The target is a transcriptional repressor from Psychrobacillus soli, possibly a single domain of it: MSMMLQDRMNEISQVVIKKGYKMTVQRKITVQIFLEHPNGHLSSKEVYFLAKVKYPDVGIATIYRNLDLLTKIHIIEKTNFGNRLSFFDLCNEK

The starting binder is a nanobody of 113 residues: QVQLVESGGGLVQPGRSLRLSCAASGYNFSYSLVAWYRQAPGKQRELVASILADGSPIYADSVKGRFTISRDNGKNTVYLQMNSLKPEDTAVYYCNVVAYDYWGQGTQVTVSS

The target site comprises helix residues K45, E46, F49, L50 and V53, strand residues R84, L85 and F87, and loop residues H37, N39 and S43. The nanobody meets it with its three CDR loops and some framework. Numbering is sequential along each chain, with no antibody scheme.

All structures and binding outcomes here are computer predictions, with nothing measured. Each step mutates the incumbent, the best binder so far, which stays in place unless a variant beats it.

## Step 1

Q: How should I58E+Y100R rank against the incumbent?

A: Below it in predicted binding. Binder I58 in CDR2 grazes target L50 and V53, while Y100 in CDR3 rests on target L85. The variant has no reliable pose. Both mutations bring charge beside hydrophobic residues, and either could be responsible.

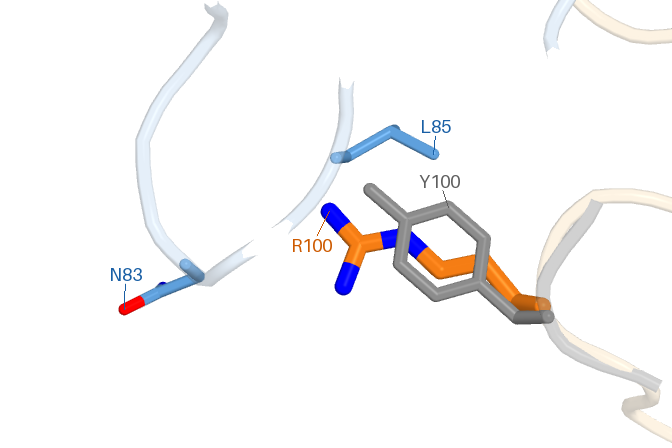
Y100R near target N83 and L85, with the old side chain gray, the new one orange and target residues blue. Only one of the repeated predictions is pictured each time, with dashes for its possible hydrogen bonds; some don't hold up in repeat predictions, and the text doesn't count them.

## Step 2

Q: Does S32Q+L33A give the target a stronger partner?

A: No, a far weaker one is predicted. In CDR1, S32 only brushes target E46, but L33 hydrogen-bonds to it through the backbone and nestles against target E46, F49 and L50. The variant cannot be placed confidently. Alanine probably leaves that patch underfilled, though glutamine may contribute.

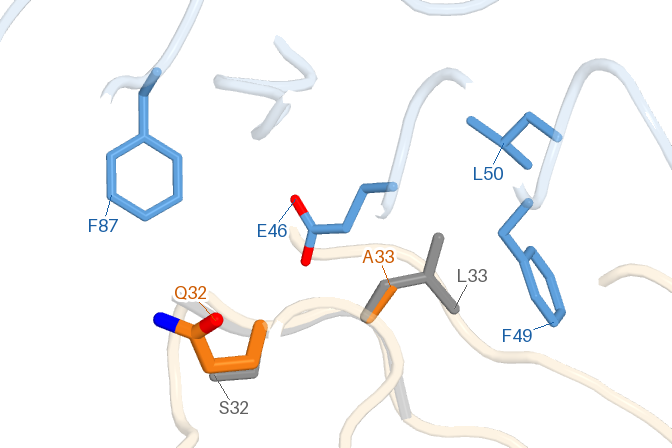
S32Q+L33A overlaid on the incumbent's pose, with target E46, F49, L50 and F87.

## Step 3

Q: Is N28D+Y100E a stronger binder, a weaker one, or no change?

A: A stronger binder, by prediction, and the new incumbent. CDR1 position 28 has no lasting target contact before or after, and E100 touches target L85 less than tyrosine does. The contacts do not explain the gain, although added negative charge might suit a site containing K45 and R84.

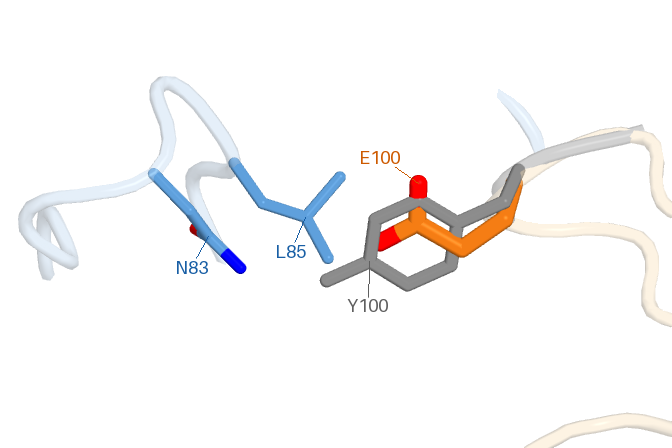
Y100E beside target N83 and L85.

## Step 4

Q: What does D54E+A99V do to affinity?

A: It sharply lowers predicted affinity. D54 in CDR2 skims target H37, and A99 in CDR3 sits against target E46. No dependable pose emerges. Both side chains grow, and branched valine may crowd a spot that fits alanine.

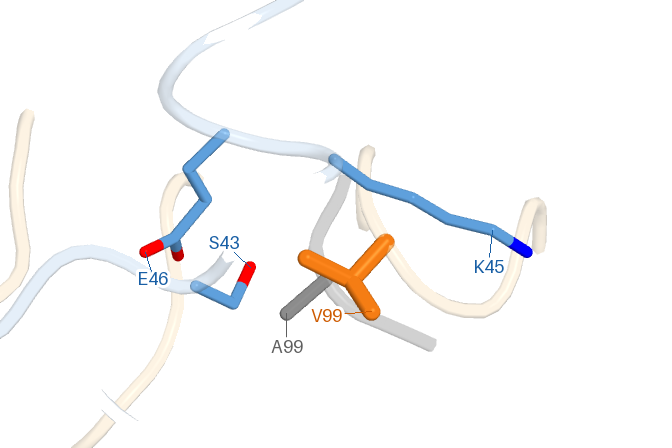
A99V near target S43, K45 and E46.

## Step 5

Q: Where does S32F+E100W rank against the incumbent?

A: Above it in modelled binding, so both mutations carry forward. Where serine only brushes target E46, F32 lies against target L85 and F87. W100 also makes fuller contact with L85 than glutamate does. The two rings plausibly bury this hydrophobic strand surface, though their contributions cannot be separated.

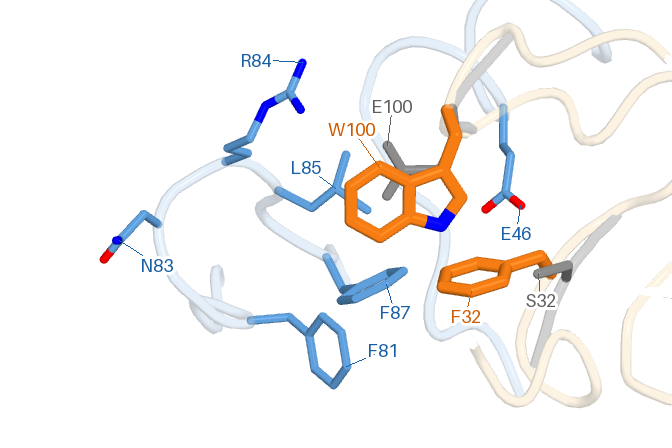
S32F+E100W with target E46, F81, N83, R84, L85 and F87.

## Step 6

Q: Would Y31N+D101Y make a stronger partner?

A: No, the prediction is a much weaker one. CDR1 position 31 loses a faint contact with target E46, and CDR3 position 101 stays in slight contact with target K45. Such small differences do not explain the drop. Losing a negative charge near lysine, or altering loop shape, might.

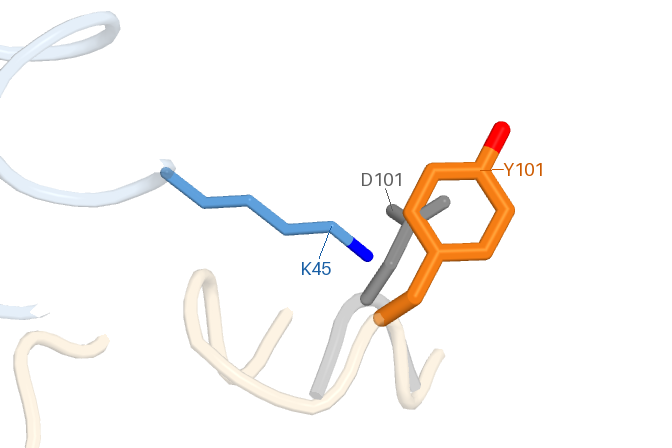
D101Y beside target K45.

## Step 7

Q: Does F32A+W100P count as stronger, weaker or unchanged?

A: Much weaker, as computed, with no trustworthy pose. The mutations remove the binder's aromatic rings from target L85 and F87. Alanine offers little surface in exchange, and proline may also distort CDR3.

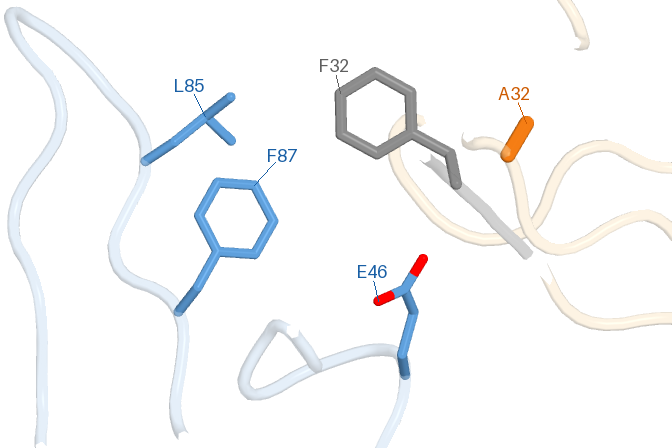
F32A with target E46, L85 and F87.

## Step 8

Q: How does Y31K+L33R affect affinity?

A: Expected affinity falls steeply, and the binder's placement becomes uncertain. Y31 is marginal to the interface, but L33 is central. Although two positive charges might seem to complement target E46, arginine is probably a poor match for the hydrophobic F49 and L50 beside it.

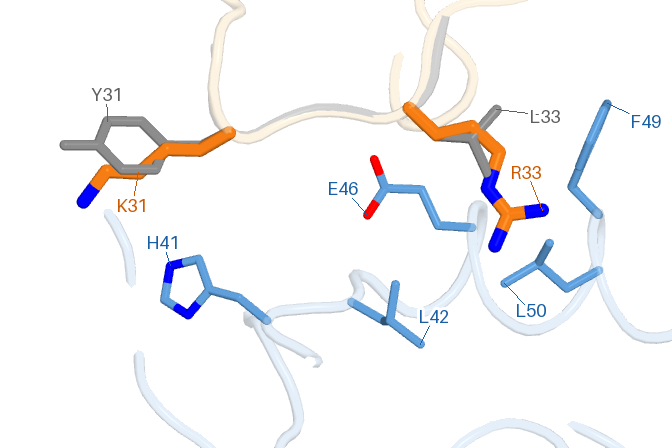
Y31K+L33R superimposed on the incumbent's pose, with target H41, L42, E46, F49 and L50.

## Step 9

Q: How does L33K+S50P compare with the incumbent?

A: Far below it in predicted binding, with no settled pose. Binder L33 and S50, the latter in CDR2, both lean on target F49. Lysine would bring a charge against that ring, while proline could disturb the binder's backbone.

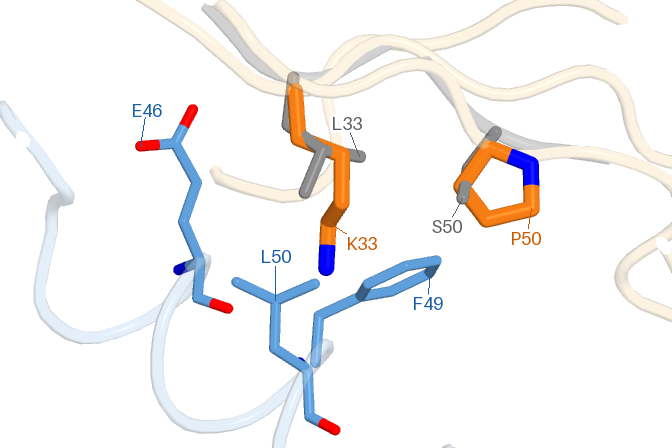
L33K+S50P laid onto the incumbent's pose, with target E46, F49 and L50.

## Step 10

Q: Does the target gain a stronger partner in L33I+W100P?

A: No, a far weaker one is expected, and its position is unresolved. Isoleucine keeps the hydrophobic character facing target F49 and L50 but branches nearer the backbone. Proline again replaces the ring on target L85, so the loss cannot be assigned to isoleucine alone.

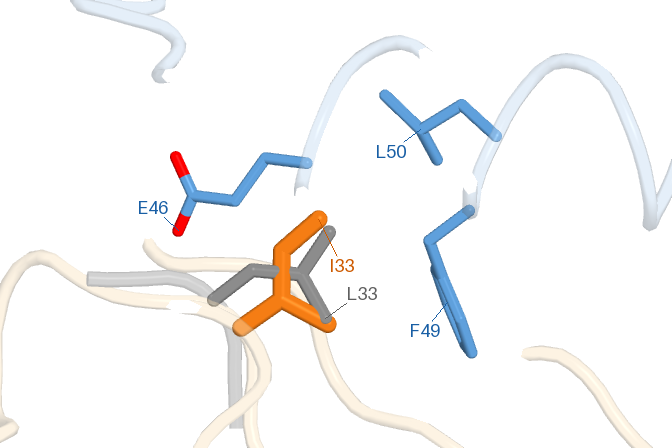
L33I with target E46, F49 and L50.

## Step 11

Q: Stronger, weaker or no change for F32Y+L33D?

A: Much weaker in the model, which finds no convincing pose. Tyrosine adds a hydroxyl to the ring that meets target L85 and F87. Aspartate is the likelier problem, since it shortens the side chain facing target F49 and L50 and puts a negative charge near E46.

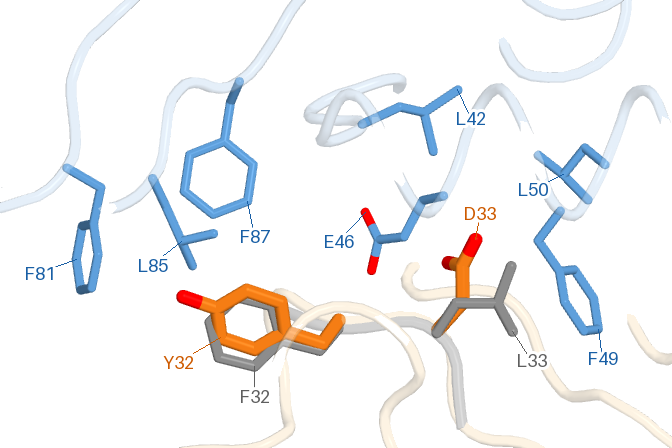
F32Y+L33D overlaid on the incumbent's pose, with target L42, E46, F49, L50, F81, L85 and F87.

## Step 12

Q: What happens to affinity with F29I+W100E?

A: Predicted affinity rises, and this becomes the incumbent. E100 keeps tryptophan's contact with target L85 and adds a salt bridge to target R84. That bridge is absent in step 3, so it may depend on its surroundings, which now include binder F32. CDR1 position 29 holds no stable target contact either way, but could influence loop shape.

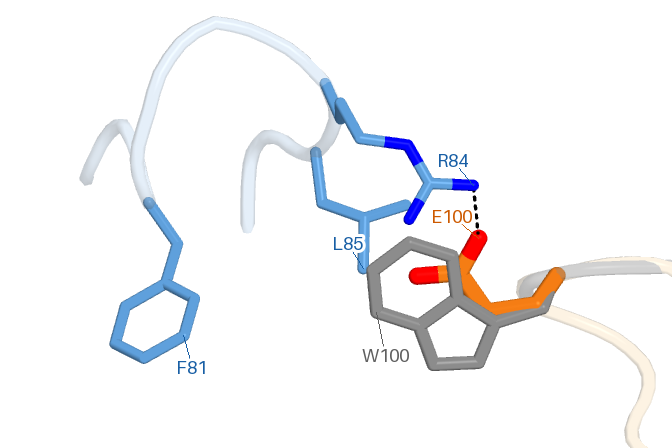
W100E with target F81, R84 and L85.

## Step 13

Q: Where should Y31F+I58T be ranked?

A: Below the incumbent in computed binding. Position 31 stays clear of steady target contact with either ring. Smaller, more polar threonine loses I58's light touch on target L50 and V53, which may account for some of the decline.

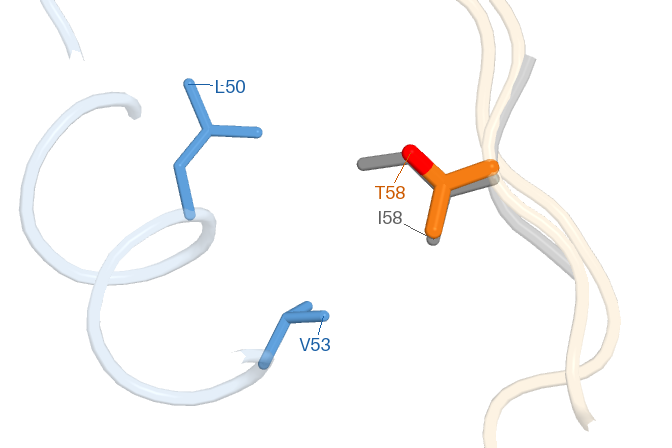
I58T near target L50 and V53.

## Step 14

Q: Is F32H+A53S a stronger partner for the target?

A: No, a weaker one is predicted. H32 still meets target F87 but loses L85, suggesting that a smaller, more polar ring covers the patch less well. CDR2 position 53 makes no consistent target contact before or after.

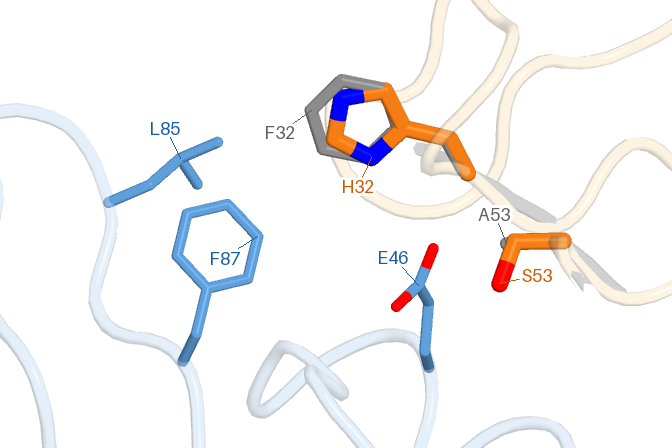
F32H+A53S with target E46, L85 and F87.

## Step 15

Q: Should F32T+L33N be classed as stronger, weaker or unchanged?

A: Far weaker, by prediction, and without a credible pose. Small polar side chains replace both hydrophobic CDR1 contacts, probably leaving target L85 and F87, and also F49 and L50, poorly covered.

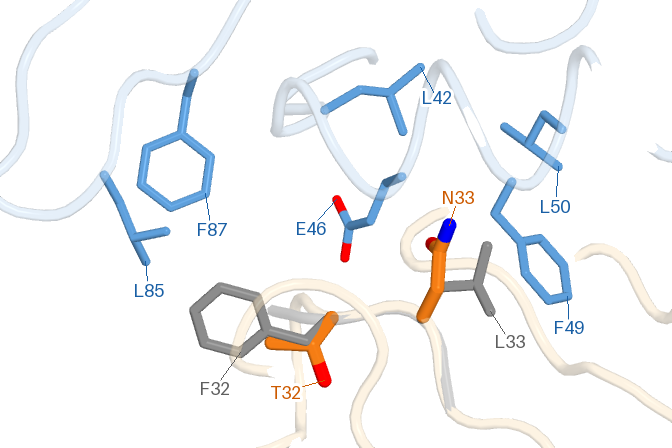
F32T+L33N superimposed on the incumbent's pose, with target L42, E46, F49, L50, L85 and F87.

## Step 16

Q: What does F32A+L33I do to affinity?

A: It greatly lowers modelled affinity. I33 retains leucine's contacts, including the backbone hydrogen bond, but A32 gives up target L85 and F87 for a glancing touch on E46. Binder L52 also loses target H37, and the E100 salt bridge to target R84 disappears. Closer contacts of binder I58 with target V53 and binder D101 with target K45 do not compensate. The missing ring seems the likelier cause.

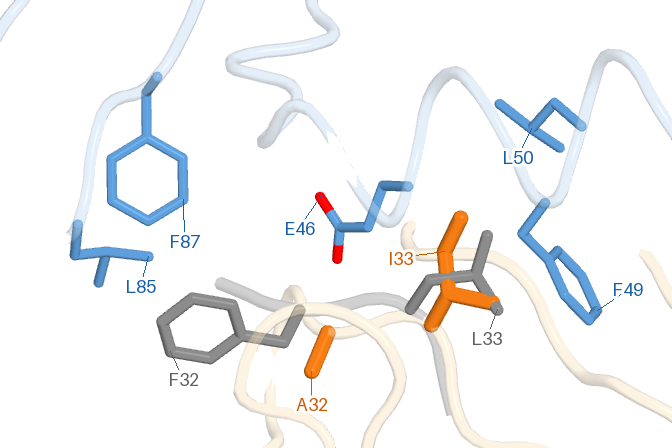
F32A+L33I with target E46, F49, L50, L85 and F87.

## What the target wants

The overall best design comes from step 12 and carries N28D+F29I+S32F+Y100E: QVQLVESGGGLVQPGRSLRLSCAASGYDISYFLVAWYRQAPGKQRELVASILADGSPIYADSVKGRFTISRDNGKNTVYLQMNSLKPEDTAVYYCNVVAEDYWGQGTQVTVSS

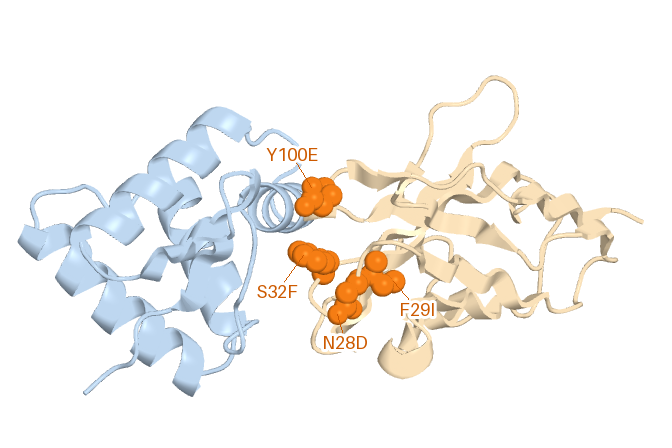
The whole final complex, with the target pale blue, the binder pale orange and side chains that differ from the start as orange spheres.

Its predicted binding is far better than the starting design's, with moderate confidence in the interface. Because every step changes two residues, preferences at single positions are inferences.

On the target's helix, the predictions favor leucine at binder position 33, covering F49 and L50 and hydrogen-bonding to E46 through the backbone. Binder A35, L47, S50 and V98 also surround target F49, while L52 meets target H37 and L50, and small A99 fits against target E46.

On the strands, they favor phenylalanine at binder position 32, spanning target L85 and F87, and glutamate at 100, which can touch L85 while pairing with R84. Aromatic residues at 100 also reach L85, but without the salt bridge.

The predictions argue against small or polar replacements at binder position 32, shortened or charged side chains at 33, and proline at 50 or 100. More tentatively, they favor keeping binder I58 hydrophobic, A99 small and D101 acidic.